# Designing a minibinder for a Roadblock/LAMTOR2 domain-containing protein

Target sequence: MDIIIYREEQFQIDEILKNFLKNSGSKTVLLITPSGFTISRQGNIPGVNIESLAVLSAGTFASTREIARLIGEEEFTVLFHQGKRYNIHFSLIVKDVIFVAIFENTTTIGMVRLFARETAKSLEKILFEIKRRKRIPMSGGAVEPENVKRDIFKEEKGDK

Starting binder: MKEELIGFLREDKRELEKAKNEKERDIVLHRAARAKRAILNYKYGIDVEPEELFEKLKKMSKEEVKKAFEDYIKELQ

Predicted starting complex, target first:
Amino acid sequence: MDIIIYREEQFQIDEILKNFLKNSGSKTVLLITPSGFTISRQGNIPGVNIESLAVLSAGTFASTREIARLIGEEEFTVLFHQGKRYNIHFSLIVKDVIFVAIFENTTTIGMVRLFARETAKSLEKILFEIKRRKRIPMSGGAVEPENVKRDIFKEEKGDK
Amino acid sequence: MKEELIGFLREDKRELEKAKNEKERDIVLHRAARAKRAILNYKYGIDVEPEELFEKLKKMSKEEVKKAFEDYIKELQ
Repeated sequence: MDIIIYREEQFQIDEILKNFLKNSGSKTVLLITPSGFTISRQGNIPGVNIESLAVLSAGTFASTREIARLIGEEEFTVLFHQGKRYNIHFSLIVKDVIFVAIFENTTTIGMVRLFARETAKSLEKILFEIKRRKRIPMSGGAVEPENVKRDIFKEEKGDK
Repeated sequence: MKEELIGFLREDKRELEKAKNEKERDIVLHRAARAKRAILNYKYGIDVEPEELFEKLKKMSKEEVKKAFEDYIKELQ
């Protein structure tokens, strides 16, 4: 099932995530669907397979959603994994789009959490429109979606 | 966001006093530079590189840095 993201929407998402990196000090940020499809990725950690990270991140969140159901919680909207070198912040935007930020001890969970929240606010309108235009497939497992198809509208702003 | 950034900058001030070497100092300065970048970005719409702000702080004396952190806090209040 295809997700349609317009060129201008993609540009805006990419810029919002770049701004997140600058404010938070995170190394990498991903915006992914529940099926593991990567809407946007900014920043870099050498040697990391981003496609695998996106799929595993979606699976992680799907698993914690099942835990929430078992204990009667509506859902968990934030997860934090603390490592020796890298830390990972996960949160949900517009119910099911997954925001993933990876950071080292050169910044803090407080800074990352703050700017993840502000970034989520900035993304809400754009992501709501994308979801409304096309239902994003709900998948708890690894899915090999095609790259996002872009409907290129013939608009002056759409050709950058 | 204001209250959170103020809290972070106050912690940066405390950690600057405790910094034992240039590495520890640089970590604090990078955090404060990001806070200042956030002030410029969210309050004024300015898109400055945080590294640029860090380099300005790095050239300052300890007392000048403390004053800069206090000024950043005032901008948020």

Nothing here was measured: every structure and every effect on binding is a computed prediction.

## The target's helical face

If the binder carried L5→K + N41→R + Y42→R, would its predicted binding get stronger? No, it would weaken sharply, and no reliable complex emerges. In the starting binder, L5 rests against target L114, N41 hydrogen-bonds to target N19, and Y42 lies against target F115 and E118. Putting charges beside leucine and phenylalanine plausibly spoils hydrophobic contact, though no single mutation can be blamed.

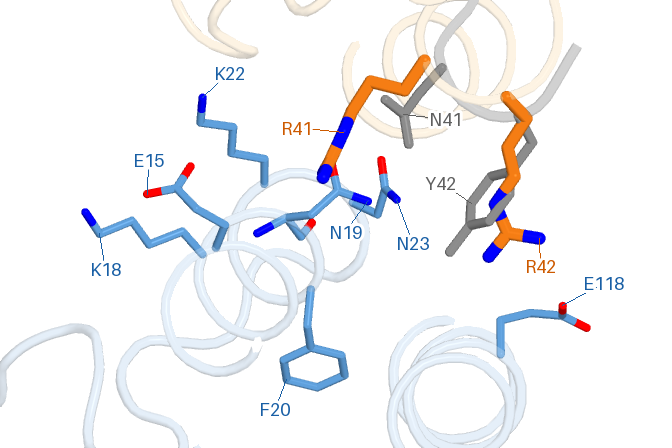
Y42→R and N41→R are overlaid on the earlier pose near target N19, K22, N23 and E118, with old side chains gray, new ones orange and target residues blue. Throughout, dashed lines are the polar contacts of just the one model drawn; only those that persist from model to model count as bonds in the text.

How does predicted binding shift, if at all, with M1→Q + R37→K + Y42→H? It shifts far downward, leaving the binder's placement uncertain. Binder M1 touches target L114 and E118, while R37 hydrogen-bonds to target N19 and N23. Glutamine and histidine offer less nonpolar surface than the residues they replace, and lysine has fewer hydrogen-bond donors than arginine. The starting design remains the running best.

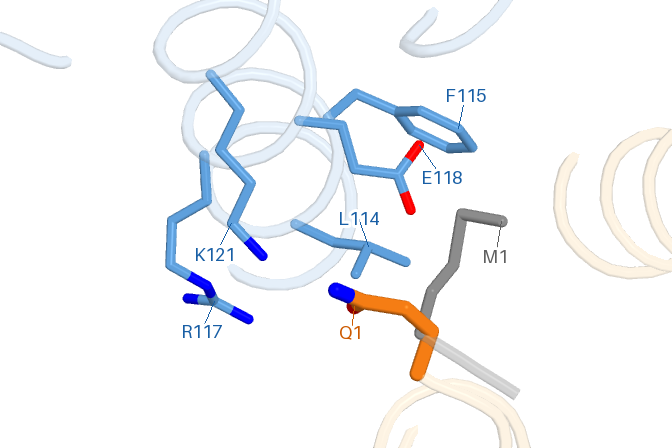
M1→Q is shown with target L114, F115, R117 and E118.

## The target loop from N105 to T108

Is R31→Q + R34→N + N41→R a predicted gain, loss or wash? A gain, and this variant becomes the running best. Binder R31 only grazed the target, but Q31 nestles against target T106, T107 and T108 and hydrogen-bonds to the backbone of N105 and T106. Binder N34 keeps the bond to the target's T106 backbone. Compact, neutral amides appear to suit this polar loop.

Binder R41 bonds to target N19 and N23, taking over from R37 despite the positive target K22 nearby. Binder M1, H30 and A35 also gain contact with target F115, T106 and M111, respectively. The credit belongs to the three mutations together, though N41→R is evidently tolerable in this company.

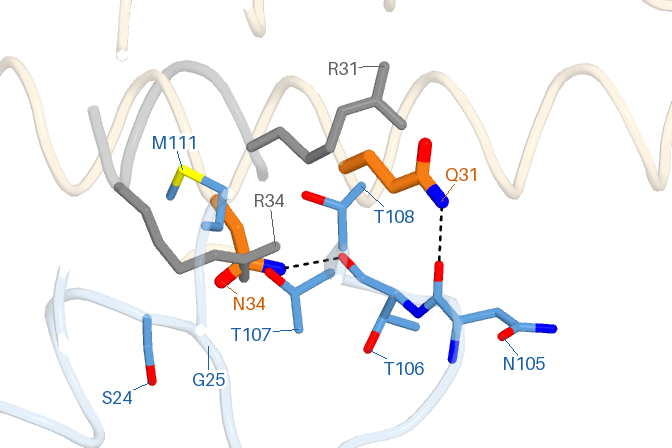
R34→N and R31→Q are shown with target G25, N105, T106, T107 and T108.

How would you rate M1→A + Q31→N + A38→S for predicted binding? Very harmful, most likely, as no dependable arrangement is found. Alanine lacks binder M1's reach across target L114, F115 and E118. Asparagine may be too short to reproduce Q31's bond to the target loop, and serine puts a hydroxyl where binder A38 meets the ring of target F115.

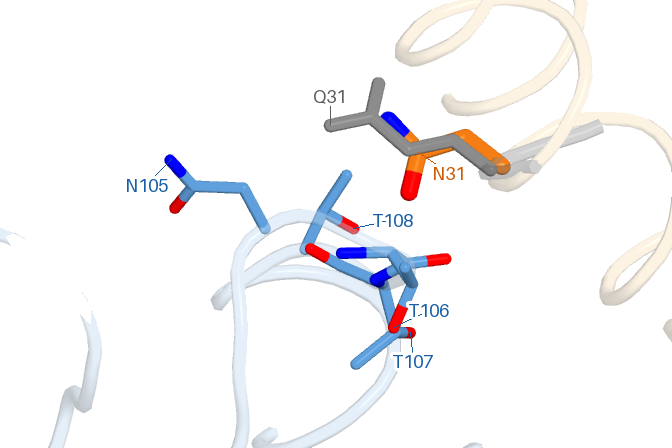
Q31→N is overlaid on the earlier pose beside target N105, T106, T107 and T108.

## The patch around target L114 and F115

Does E4→R + F8→H + A38→Y weaken or strengthen the binder's predicted grip? It weakens it greatly, and the complex is unresolved. Binder E4 forms a salt bridge with target R117, which arginine would turn into repulsion. Histidine is more polar than binder F8, which covers target G110, M111 and L114, and tyrosine may not fit against target F115.

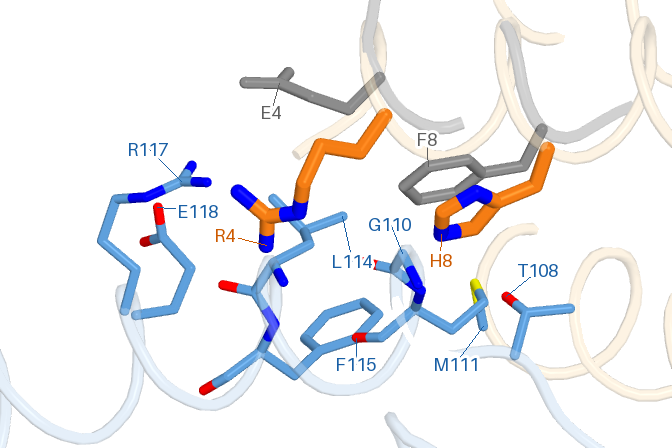
F8→H and E4→R are overlaid on the earlier pose near target G110, M111, L114 and R117.

In the model, does L5→Q + A38→L tighten or loosen the complex? It loosens it severely, with no trustworthy placement. Glutamine brings a polar group to binder L5's contact with target L114. Leucine keeps binder position 38 hydrophobic, but may be too bulky for the space alanine occupies beside target F115.

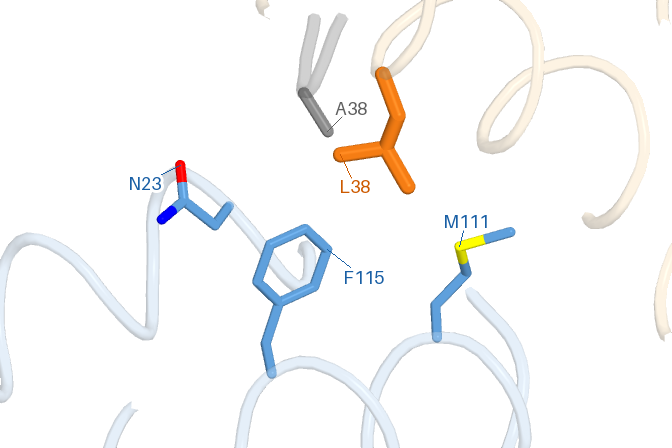
A38→L is shown with target N23, M111 and F115.

Would E4→Y + I27→F + R37→K give stronger predicted binding? No, much weaker, without a convincing complex. Tyrosine cannot form binder E4's salt bridge with target R117. Phenylalanine adds bulk where binder I27 skims target N105, and lysine keeps a positive charge beside target K22. Their separate effects are unknown.

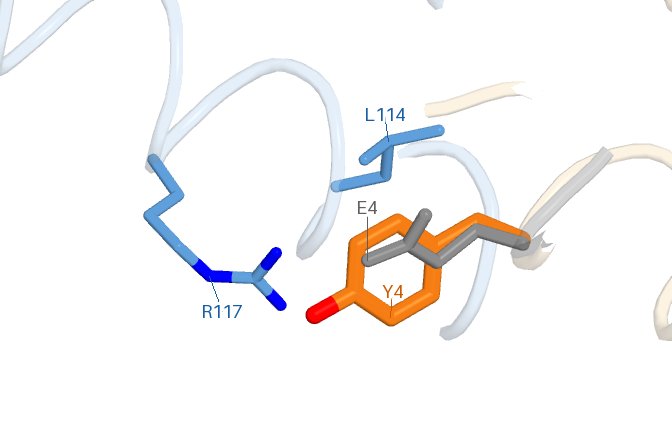
E4→Y is overlaid on the earlier pose beside target L114 and R117.

Which way does F8→L + I27→M + D47→E move predicted binding? Far downward, although a complex is still modelled. Binder L8 touches target G110 and M111 but misses L114, and E47 only brushes target K22, with which D47 formed a salt bridge. Binder M27 makes fuller contact with target N105, yet Q31 loses its snug fit with target T106 and A35 leaves target M111. Conservative swaps can evidently disturb a close fit.

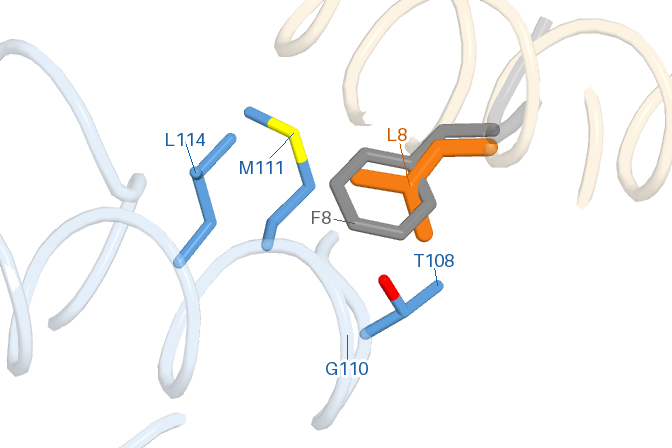
F8→L is shown with target T108, G110, M111 and L114.

## The binder's second helix and the rim at target K22

What about K36→R: gain, loss or wash in the prediction? A gain, and it is carried into the running best. Neither lysine nor arginine at this position in the binder's second helix touches the target consistently, so the contacts do not explain the result.

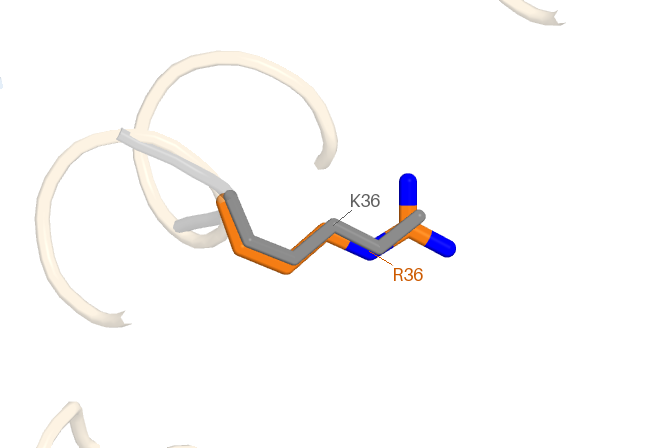
K36→R is shown, with no target residue close enough to be drawn.

How does Q31→E + A38→V rate for predicted binding? Strongly harmful, most likely. Binder E31 hydrogen-bonds to target T108 and touches M111, but gives up the bonds to the N105 and T106 backbone. Glutamate lacks glutamine's amide donor, which may account for the rearrangement. Binder V38 still meets target F115, but M1 loses target L114 and E118, A35 loses target M111, and E4 ends up near the like-charged target E118.

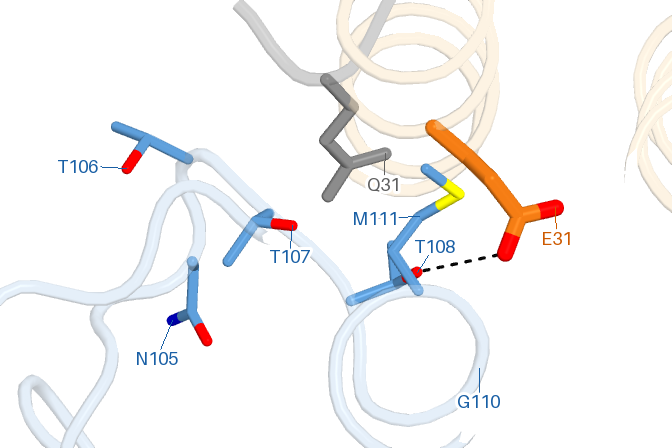
Q31→E is shown with target N105, T106, T107, T108 and M111.

Can you say whether R37→E strengthens or weakens the modelled grip? It weakens it drastically, and the binder has no clear position. Binder R37 lies against target K22, so an opposite charge looks attractive on paper, yet this mutation alone causes the loss. Arginine's long side chain may provide useful contact, or the neighborhood may not suit another acid. The contacts do not settle which.

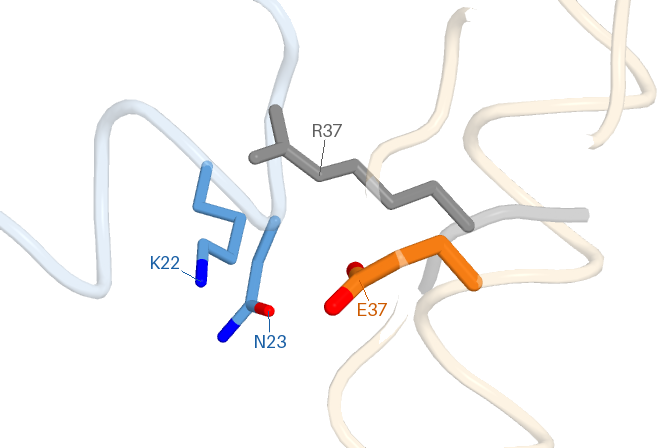
R37→E is shown with target K22 and N23.

Is the computed complex tighter or looser with N34→S + A38→H? Much looser, with no well-defined structure. Serine may fall short of the target T106 backbone that binder N34 bonds to, while histidine brings a bulky, polar ring to the alanine site against target F115.

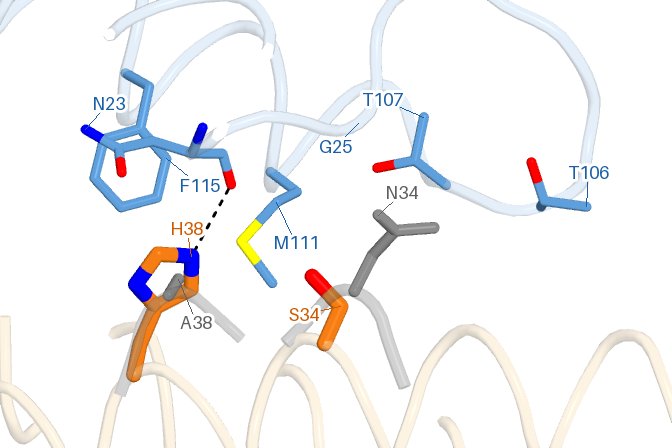
A38→H and N34→S are shown with target N23, T106, M111 and F115.

If the binder carried F8→L + I27→P + R41→M, would it be expected to bind more strongly? No, far more weakly, and no credible complex appears. Leucine offers less surface to the target patch under binder F8. Proline could distort the second helix where binder I27 now rests on target N105, and methionine cannot replace binder R41's hydrogen bonds to target N19 and N23.

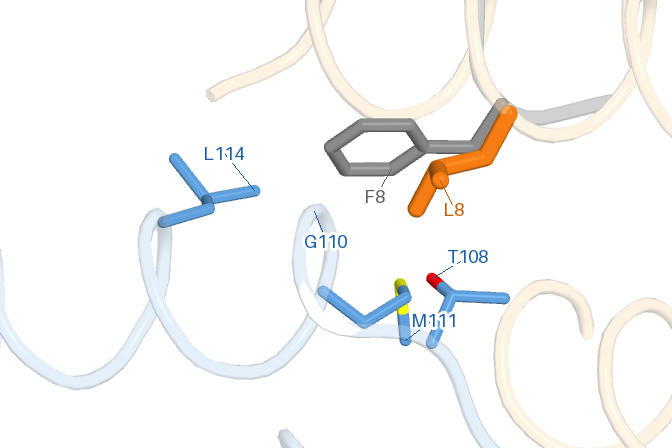
F8→L is overlaid on the earlier pose near target G110, M111 and L114.

How does predicted binding respond to D47→T? It drops steeply. Binder D47, in a loop, pairs with the charge of target K22, whereas the neutral threonine makes no lasting contact. Binder R37 gains a hydrogen bond to the target's K22 backbone, but A35 loses target M111. The lost salt bridge may matter here, as may the accompanying change in fit.

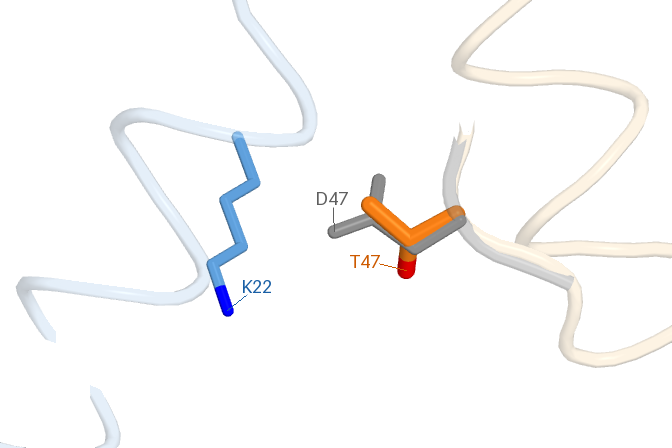
D47→T is shown with target K22.

## The surface around target M111 and the binder's periphery

Does F8→M + I27→T + R37→A come out as a computed gain, loss or wash? A large loss. Binder M8 reaches the same target residues as phenylalanine, but the smaller T27 only skims target N105, A37 leaves target K22, and Q31 fits less closely against target T106. Thinner contact at the edges may be responsible, though methionine could also be a poorer fit than the ring.

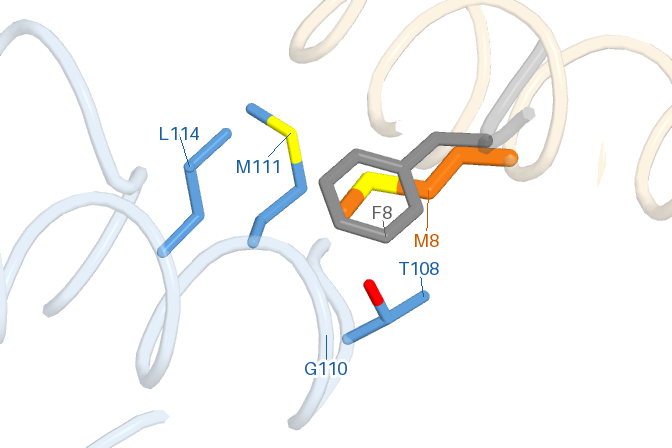
F8→M is shown with target T108, G110, M111 and L114.

How would you rate V65→A for predicted binding? Neutral, most likely, and the running best stays as it is. This position in the binder's fourth helix has no persistent target contact with either residue, consistent with a similar result.

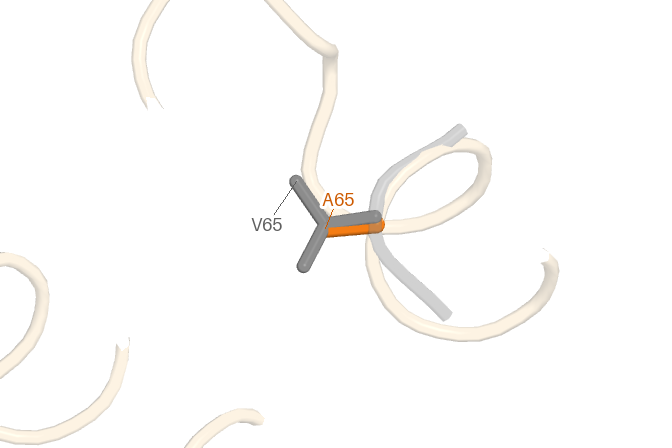
V65→A is shown, with no target residue close enough to be drawn.

Is E4→K + A35→S + R41→K expected to weaken or strengthen the grip? It weakens it substantially, leaving no reliable complex. Binder K4 would face target R117 with a like charge, and S35 would put a hydroxyl against nonpolar target M111. Binder K41 keeps arginine's charge but lacks its broad guanidinium group, which is well suited to bridging target N19 and N23.

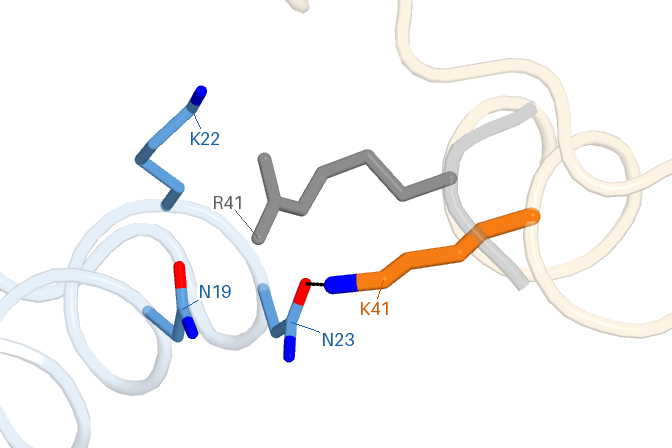
R41→K is shown with target N19, K22 and N23.

In the model, does D12→V + A35→I tighten or loosen the complex? It tightens it, and both mutations join the running best. Binder I35 meets target M111 as alanine did, presumably with more hydrophobic surface. Binder position 12 has no regular target contact before or after, but an indirect contribution cannot be excluded. Binder L5 loses target L114 and D47 loses its salt bridge with target K22, so neither contact is indispensable in this variant.

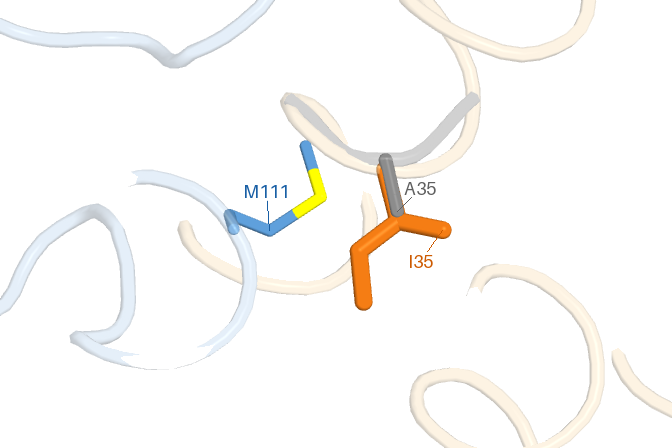
A35→I is shown with target M111.

Would N34→P + I35→K + A38→M strengthen predicted binding? No, it would weaken it greatly, with the binder's placement in doubt. Proline removes the side-chain amide suited to the target T106 backbone and may kink the binder's helix. Lysine puts a charge against target M111, and methionine may crowd target F115.

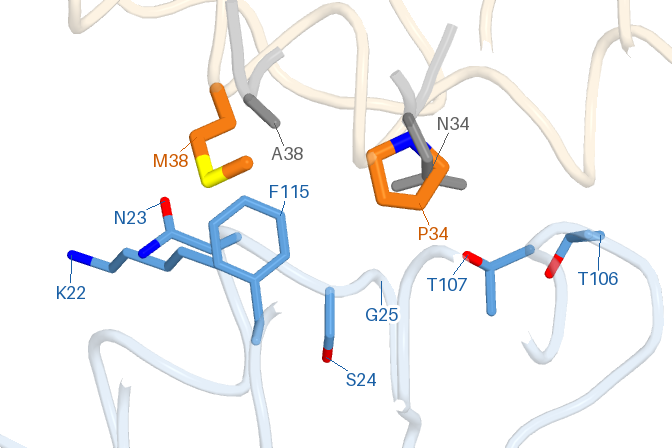
A38→M and N34→P are overlaid on the earlier pose near target N23, T106, T107 and F115.

## What the target asks of a binder

The best design overall carries D12→V + R31→Q + R34→N + A35→I + K36→R + N41→R. It is predicted to be far better than the start, with a confidently modelled interface.

Final binder: MKEELIGFLREVKRELEKAKNEKERDIVLHQAANIRRAILRYKYGIDVEPEELFEKLKKMSKEEVKKAFEDYIKELQ

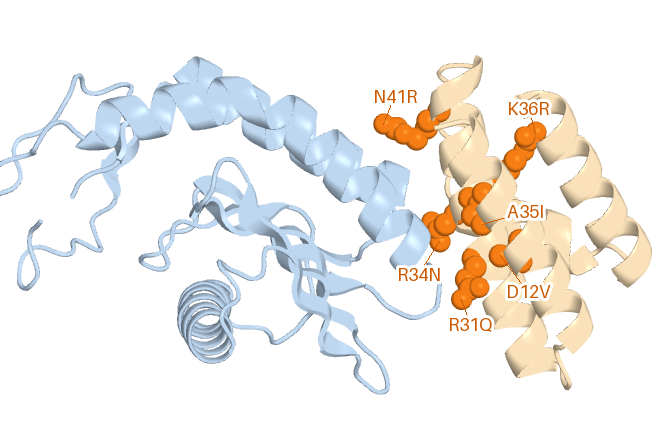
The final complex shows the target in pale blue and the binder in pale orange, with side chains that differ from the start as orange spheres.

The predictions favor hydrophobic cover for target G110, M111, L114 and F115, supplied by binder M1, F8, I35 and A38. Size appears to matter: position 35 accepts isoleucine, whereas every variant replacing A38 fares much worse, though always alongside other mutations.

At the target's N105–T108 loop, they favor neutral amides, binder Q31 and N34, bonding to the backbone, with I27 and H30 alongside. They also favor an acid at binder position 4 opposite target R117, binder R41 bridging target N19 and N23, and binder R37 against target K22. Binder D47 is worth keeping even though its salt bridge is absent from the final model, and the benefit of binder R36 remains unexplained.

The predictions argue against R37→E and D47→T individually. On the weaker evidence of combined mutations, they also discourage polar or charged side chains on the hydrophobic patch, extra bulk at binder position 38, a positive charge facing target R117, and proline in the binder's second helix.